Designing a minibinder for a bacterial stress-response A/B barrel domain-containing protein

Target sequence: MKKTIFLFMIPVLFLGCNAPANEQQDLRDEQTDSRTMNEPDSLLRHVVLFKFKDSSSEADIKEIVDAFRALPDQIDGITGFEWGTNVSPEGLGDGFTHCFFVTFRDERSRDEYLPHPDHKTFGEILGPHLDKVLVVDYWARQ

Starting binder sequence: QYARIYNFDFKDDDEIKAAMEEMAEMMEEIEENGMDDPESRREYYEYEMLYSIFKAAYRDREKKKQ

A model of the two together, with the target as the first chain:
Amino acid sequence: MKKTIFLFMIPVLFLGCNAPANEQQDLRDEQTDSRTMNEPDSLLRHVVLFKFKDSSSEADIKEIVDAFRALPDQIDGITGFEWGTNVSPEGLGDGFTHCFFVTFRDERSRDEYLPHPDHKTFGEILGPHLDKVLVVDYWARQ
Amino acid sequence: QYARIYNFDFKDDDEIKAAMEEMAEMMEEIEENGMDDPESRREYYEYEMLYSIFKAAYRDREKKKQ
């Protein structure tokens, strides 16, 4: 079975850290990890940044924003939701204009969110207008 | 993986179709290898979401060709 892979994902944007594949006794890095980073009940942050196509209208973008803002009421396990537009003056935002800051109670809640039908419907609304997306997931450090 | 950037700047419809086919193949491979572990299920659902996004973009481009 031969598969031709046409990868449309931009090569993983290398933002300054390339973990070495060889074992270089990076025990210091592993030894600095916090016990709190491995707690299964820690809050899980899901941060999504969008850049939209230049051809997309303000009304198109509003529909997307409204659909994303509706998800917390449609999908269980979202315990926090905040969004805004990028107003950073530094020019380091790589063209991203919108940020959505989602909090899940736990990892299981995110695992149930990912395949949720309403999340898929949101993706269908988003697809015609999306130029670029950045997704960052992390465990909140209390 | 803690951060991922996906670009949707397709040159033509063939690139979107190829991206959809790639996502479907990745999902099929995960199903064949088994998805009883949480990490495999997350990967599957990420490809499924990408597939849905690409499909919607493709349908929109087709509609605009009338």

Every structure and binding outcome here is a computed prediction, and none comes from a measurement.

1. Q: The first design makes Ile5→Leu, Ala19→Ile, Arg42→Asn and Ala57→Gln in the starting binder, its parent sequence. Ile5, in the binder's strand, contacts target Lys132 and Leu134, and Arg42, in its second helix, forms salt bridges with target Glu107 and Asp111. Both alanines only graze the target. Is this a predicted downgrade?

A: Yes, a large one. The binder shifts, and its second helix loses contacts with target Lys120, Gly123 and Glu124. Asn42 hydrogen-bonds to target Asp111 but cannot form salt bridges. These losses may explain the result, though no substitution is tested alone.

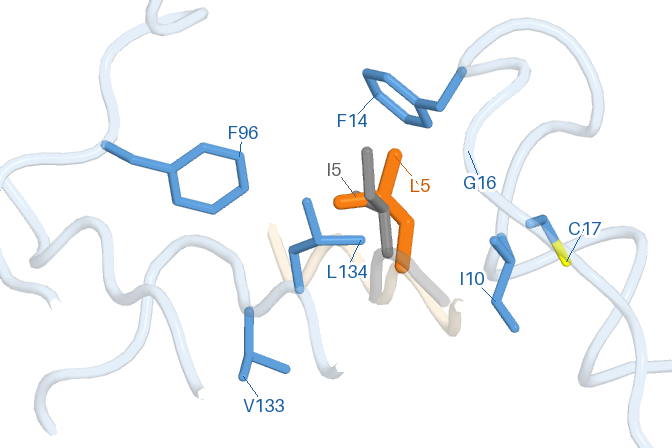
Ile5→Leu near target Phe96 and Leu134, with the old side chain gray, the new one orange and target residues blue. These views use one predicted model apiece and draw its polar contacts as dashes; the discussion ignores those that don't recur across predictions.

2. Q: Binder Phe8, in the loop after the strand, lies against target Leu130, Asp131 and Val133. Ala56 contacts target Glu124, while Glu25 and Ala57 make only glancing contact. Is complex formation predicted to be favoured or disfavoured by Phe8→His, Glu25→Trp, Ala56→Asn and Ala57→Asn?

A: Strongly disfavoured. The binder can no longer be placed reliably, so its new contacts are unknown. Polar histidine may suit the largely hydrophobic patch poorly, or asparagine may crowd position 56.

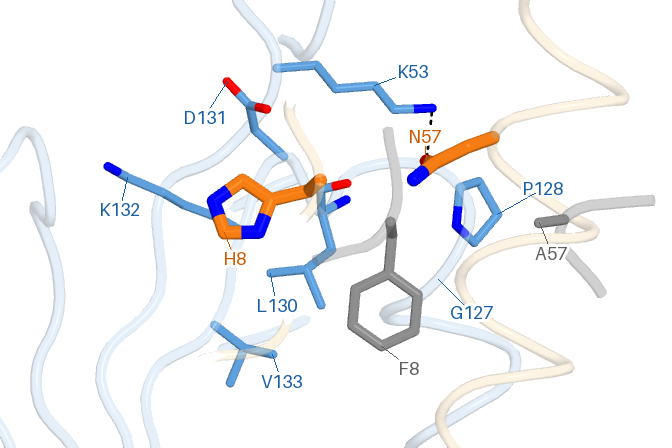
Phe8→His and Ala57→Asn, with target Gly127, Pro128, Leu130 and Val133.

3. Q: Glu15, in the binder's first helix, brushes the target's Phe8, and binder Ala56 rests against target Glu124. Do Glu15→Lys and Ala56→Leu weaken or strengthen the modelled association?

A: They weaken it greatly, and again no reliable placement emerges. Since Glu15 is peripheral, the likelier cause is leucine's bulk where the binder's second helix meets a target helix, although the charge reversal cannot be excluded.

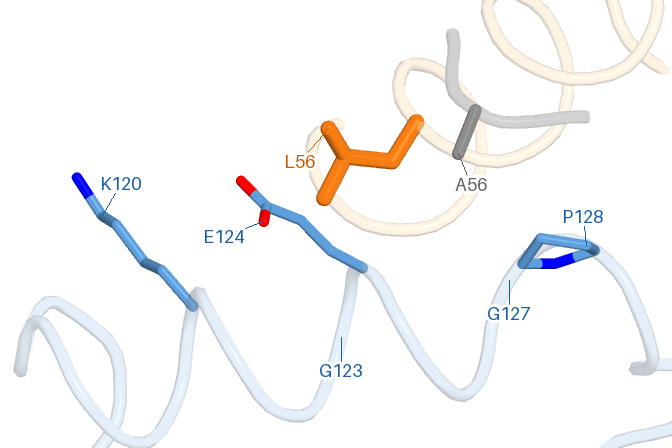
Ala56→Leu beside target Gly123, Glu124 and Gly127.

4. Q: In the binder's second helix, Met49 contacts target His119 and Gly123, and Ile53 contacts target Gly123 and Gly127. Should Met49→Phe with Ile53→Leu be considered a predicted downgrade?

A: No, an upgrade, and this becomes the parent sequence. Phe49 keeps methionine's partners, while Leu53 meets target Gly123 and Leu126 as the binder resettles. Glycine leaves an open patch on a helix, which a flat ring and a leucine may cover better. The two substitutions share the credit.

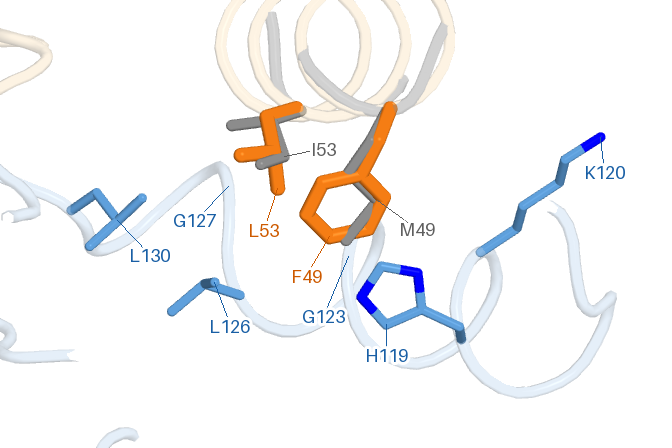
Ile53→Leu and Met49→Phe by target His119, Gly123 and Leu126, with the old binder overlaid on the new pose.

5. Q: Binder Gln1 grazes target Tyr138, and Ile5 leans on target Leu134. Are Gln1→Ser and Ile5→Glu expected to favour or disfavour complex formation?

A: Neither; the prediction is about the same, and the parent sequence stays. Glu5 forms a salt bridge with target Lys132 and touches target Phe96, but sits near the target's negatively charged Asp94. Attraction and repulsion may roughly cancel.

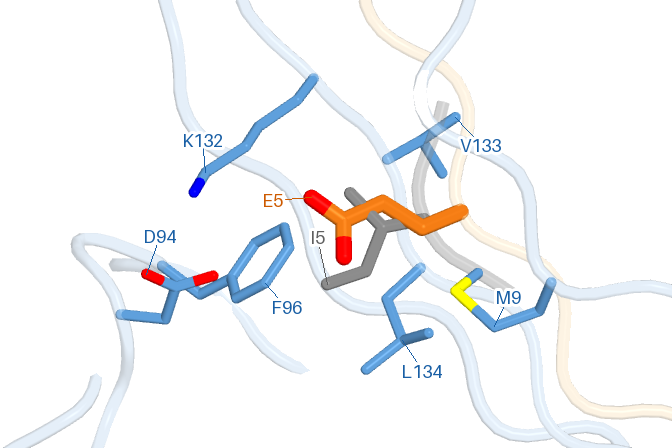
Ile5→Glu among target Asp94, Phe96 and Lys132, with the old binder overlaid on the new pose.

6. Q: Binder Ile5 touches target Leu134, and Ala56 sits against target Glu124 and Pro128. Do Ile5→Tyr and Ala56→Leu weaken or strengthen the predicted association?

A: They weaken it sharply, even though Tyr5 gains a hydrogen bond to target Lys132. Leu56 meets target Glu124 and Gly127, and binder Leu53 loses target Leu126. Design 3 also carries Leu56, which suggests that bulk here disturbs the fit between the helices.

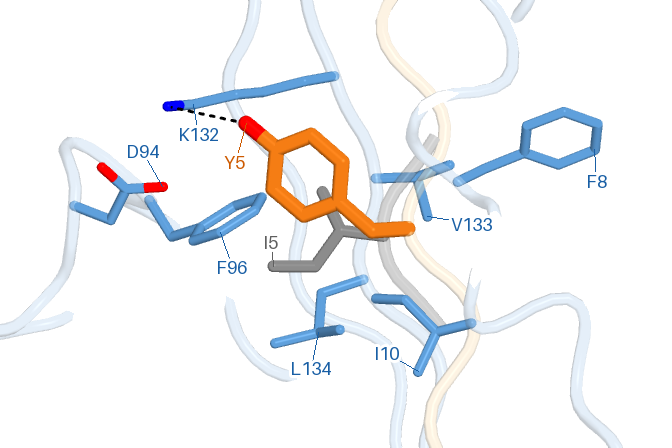
Ile5→Tyr near target Phe96, Lys132 and Leu134, with the old binder overlaid on the new pose.

7. Q: Binder Leu53 contacts target Gly123 and Leu126, and Ala56 contacts target Glu124 and Pro128. Is the design with Leu53→Ile and Ala56→Ile a computed downgrade from the parent sequence?

A: Yes, by a wide margin. Ile56 keeps alanine's partners, but Ile53 does not reach target Leu126, and the binder shifts. Isoleucine branches close to the backbone and may fit awkwardly between closely apposed helices at either position.

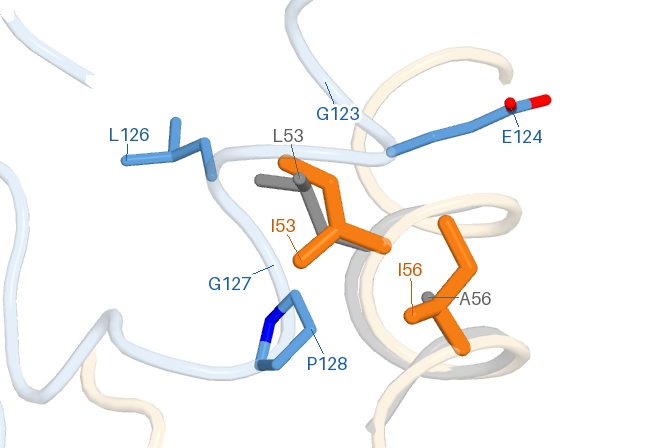
Ala56→Ile and Leu53→Ile facing target Gly123, Glu124 and Pro128, with the old binder overlaid on the new pose.

8. Q: Binder Phe8 lies on target Leu130 and pairs its backbone with target Asp131. Phe49 and Leu53 flank target Gly123, and Ala19 has no lasting contact. Is the modelled complex favoured or disfavoured by Phe8→Tyr, Ala19→Leu, Phe49→Ile and Leu53→Met?

A: Heavily disfavoured. The strand pairing slips by two residues, so binder Tyr8, Tyr6 and Arg4 now bond to target Val133, Val135 and Asp137. Ile49 loses target Gly123, and Met53 loses target Leu126. Both the altered register and the thinner helix contact probably matter.

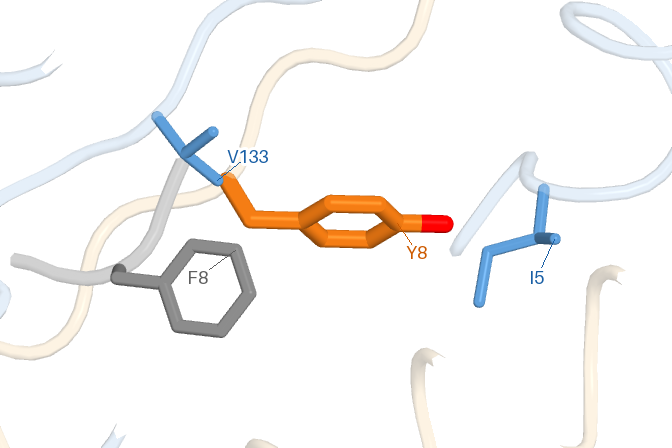
Phe8→Tyr with the target's Ile5 and Val133, and the old binder overlaid on the new pose.

9. Q: Binder Ile5 contacts target Leu134 and Asp60 contacts target Pro128, while Glu15 and Ala24 have no stable partner on the target. Do Ile5→Ser, Glu15→Arg, Ala24→Phe and Asp60→Met weaken or strengthen the expected association?

A: They weaken it. Met60 still touches target Pro128, and Arg15 and Phe24 gain no contact. Ser5 only skims the target, so the small side chain may give up useful packing without replacing it.

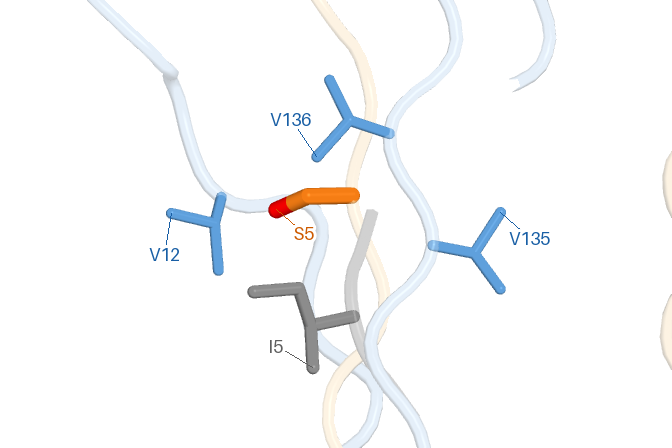
Ile5→Ser near target Val12, Val135 and Val136, with the old binder overlaid on the new pose.

10. Q: Binder Glu28 lies off the interface, and Ala57 just brushes target Gly127 and Pro128. Do Glu28→Ile and Ala57→Trp amount to a predicted downgrade?

A: Yes, a downgrade. Ile28 stays out of contact. Trp57 spreads over target Lys53, Gly127 and Pro128, but the binder moves and its Leu53 loses target Gly123. The large ring may gain contact at the edge at the centre's expense.

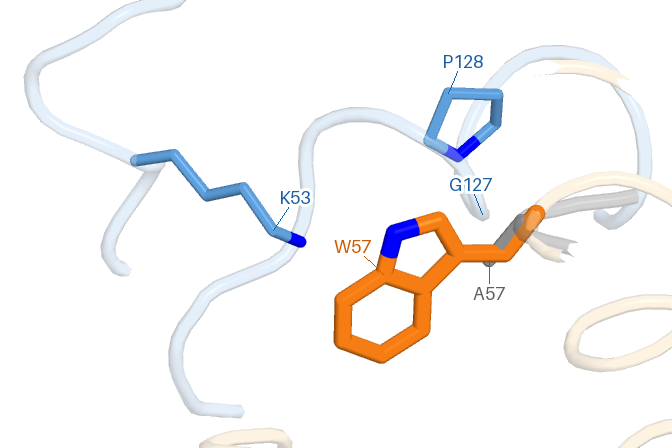
Ala57→Trp by target Lys53, Gly127 and Pro128, with the old binder overlaid on the new pose.

11. Q: Binder Phe49 and Leu53 together cover target His119, Gly123 and Leu126, whereas Glu43 and Tyr44 make no consistent contact. Is complex formation predicted to be favoured or disfavoured by Glu43→Lys, Tyr44→Phe, Phe49→Met and Leu53→Phe?

A: Strongly disfavoured. Phe53 extends to target Gly127 and Leu130, but Met49 hardly reaches target His119, and binder Ala56 and Asp60 lose target Glu124 and Pro128. Moving the ring from position 49 to 53 may unseat the helix.

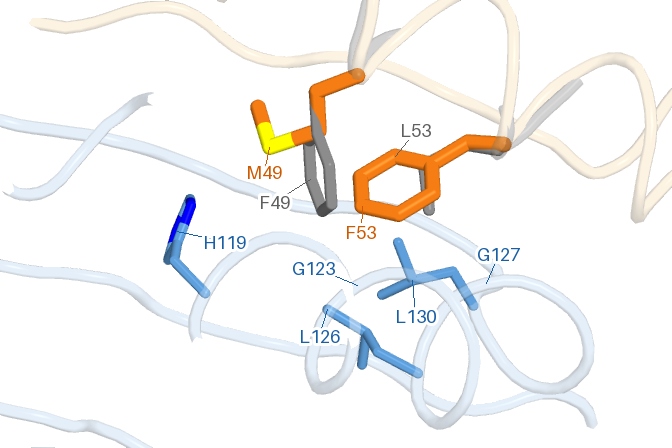
Leu53→Phe and Phe49→Met along target His119, Gly123 and Leu130, with the old binder overlaid on the new pose.

12. Q: Binder Arg42 touches target Asp111 and lies near the target's like-charged Arg110, while Asp60 rests on target Pro128. Do Arg42→Trp and Asp60→Met weaken or strengthen the computed association?

A: They weaken it. Trp42 lies against target Arg110 and Leu114 and hydrogen-bonds to target Asp137, and Met60 keeps target Pro128. Binder Glu46 loses target Leu114, but the contacts do not clearly explain the decline.

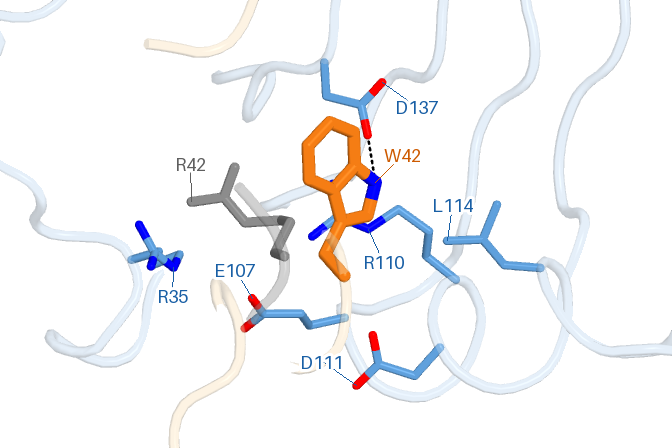
Arg42→Trp among target Arg110, Asp111, Leu114 and Asp137.

13. Q: Binder Gln1 and Ala3 graze the target's strand, Ile5 contacts target Leu134, and Pro38, early in the second helix, grazes target Asp111. Is the design with Gln1→Ser, Ala3→Met, Ile5→Glu and Pro38→Ser a predicted downgrade?

A: No, an upgrade, and all four substitutions pass into the parent sequence. Ser1 touches target Tyr138, Met3 lies across target Leu134 and Val136, Glu5 pairs with target Lys132, and Ser38 hydrogen-bonds to target Glu107. Ser1 and Glu5 together make little difference in design 5, so the gain probably depends on Met3's hydrophobic contact, Ser38's hydrogen bond, or both.

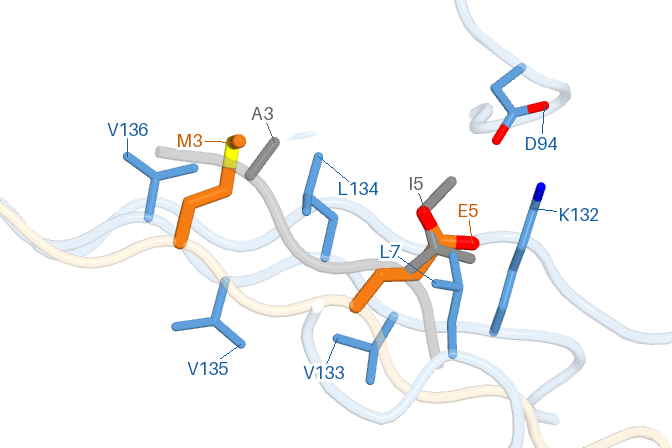
Ile5→Glu and Ala3→Met by target Lys132, Leu134 and Val136, with the old binder overlaid on the new pose.

14. Q: Binder Ala57 lightly touches target Gly127 and Pro128, and Lys63 is clear of the interface. Do Ala57→Leu and Lys63→Arg favour or disfavour the predicted complex?

A: Neither to any real extent, so the parent sequence is kept. Leu57 settles against target Pro128, and Arg63 finds no partner. Position 57 seems to have room for leucine without profiting from it.

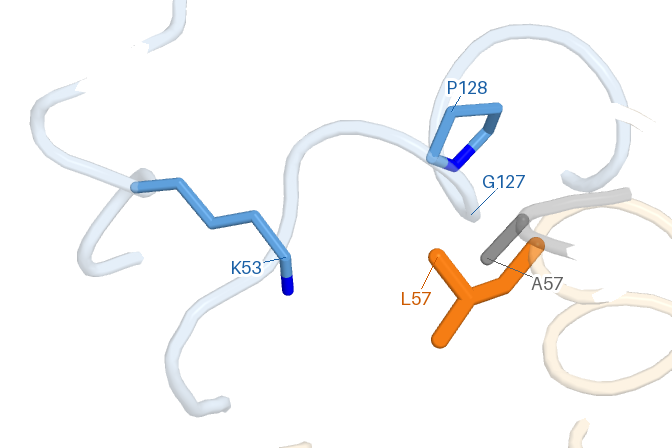
Ala57→Leu near target Lys53, Gly127 and Pro128.

15. Q: Asn33, in the binder's first helix, has no lasting target contact, and Ala57 skims target Gly127 and Pro128. Do Asn33→Glu and Ala57→Leu weaken or strengthen the modelled association?

A: They do neither appreciably and are not carried forward. Glu33 makes no stable contact, and Leu57 again meets target Pro128, supporting the inference that this peripheral contact adds little.

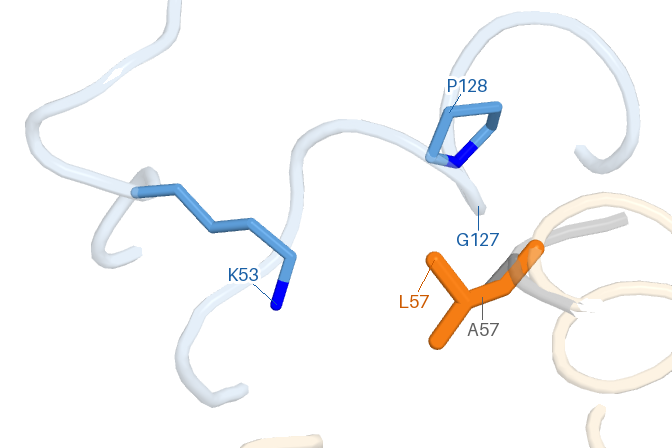
Ala57→Leu alongside target Lys53, Gly127 and Pro128.

16. Q: Binder Glu5 and Glu39 form salt bridges with target Lys132 and Arg110, respectively. Ser38 hydrogen-bonds to target Glu107, and Leu53 covers target Gly123, Leu126 and Gly127. Should Glu5→Ile, Ser38→Asp, Glu39→Asp and Leu53→Ile count as a predicted downgrade?

A: Yes. Ile5 regains target Leu134, but both salt bridges, the hydrogen bond and the contact with target Leu126 disappear, and binder Arg41 loses its salt bridge to target Asp111. Asp38 may be repelled by the nearby target acids, and Asp39 may be too short to reach its partner.

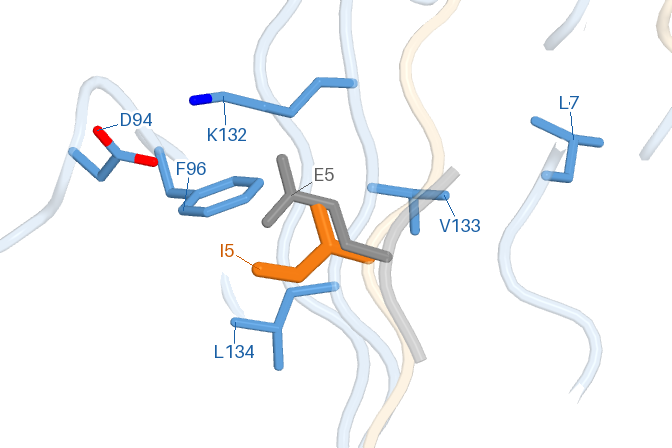
Glu5→Ile among target Asp94, Phe96, Lys132 and Leu134.

17. Q: Binder Ser38 bonds to target Glu107, and Tyr45 lies across target Asp111, Leu114 and Pro115. Is complex formation expected to be favoured or disfavoured by Ser38→Tyr and Tyr45→Leu?

A: Greatly disfavoured. Tyr38 hydrogen-bonds to target Asp111 and the backbone of target Glu107, but Leu45 retains only target Pro115, and binder Glu39 loses its salt bridge to target Arg110. Added bulk at 38, the missing ring at 45, or both may displace this end of the helix.

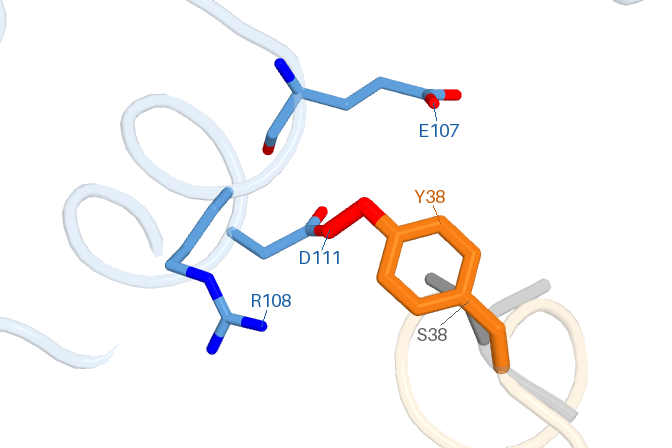
Ser38→Tyr near target Glu107, Arg108 and Asp111, with the old binder overlaid on the new pose.

Design 13 is the best predicted binder overall. It differs from the start by Gln1→Ser, Ala3→Met, Ile5→Glu, Pro38→Ser, Met49→Phe and Ile53→Leu, and its interface is modelled with confidence.

Final binder sequence: SYMREYNFDFKDDDEIKAAMEEMAEMMEEIEENGMDDSESRREYYEYEFLYSLFKAAYRDREKKKQ

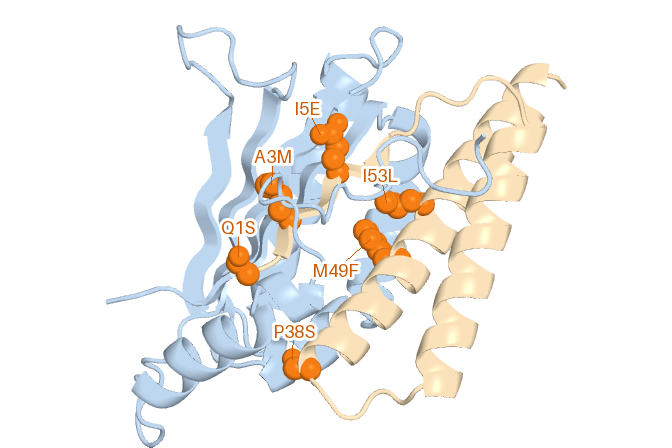
The whole final complex, with the target pale blue, the binder pale orange and the side chains that differ from the start as orange spheres.

The predictions favour a binder that holds this target with a strand and a helix. Along the strand and the loop after it, binder Tyr2, Arg4, Tyr6 and Phe8 make backbone hydrogen bonds to target Asp137, Val135, Val133 and Asp131. The favoured side chains are a long hydrophobic one at position 3, over target Leu134 and Val136, and phenylalanine at 8, against target Leu130. Position 5 accepts either isoleucine for packing or glutamate for a salt bridge.

On the second helix, the predictions favour a small hydrogen-bonding residue at 38, with Glu39 and Arg41 complementing the charges of target Arg110 and Asp111. Further along, they favour aromatic rings at 45 and 49, leucine at 53 to reach past target Gly123 to Leu126, and alanine at 56. These preferences are inferred from substitutions made in groups.

The clearest thing to avoid is a larger side chain at 56, since every design with one is predicted to be far worse. Designs that replace Phe8, Tyr45, Phe49, Leu53 or Arg42, or put a large ring at 38 or 57, also fare worse. A side chain's new contacts seem to count for little when they cost the neighbouring residues their fit.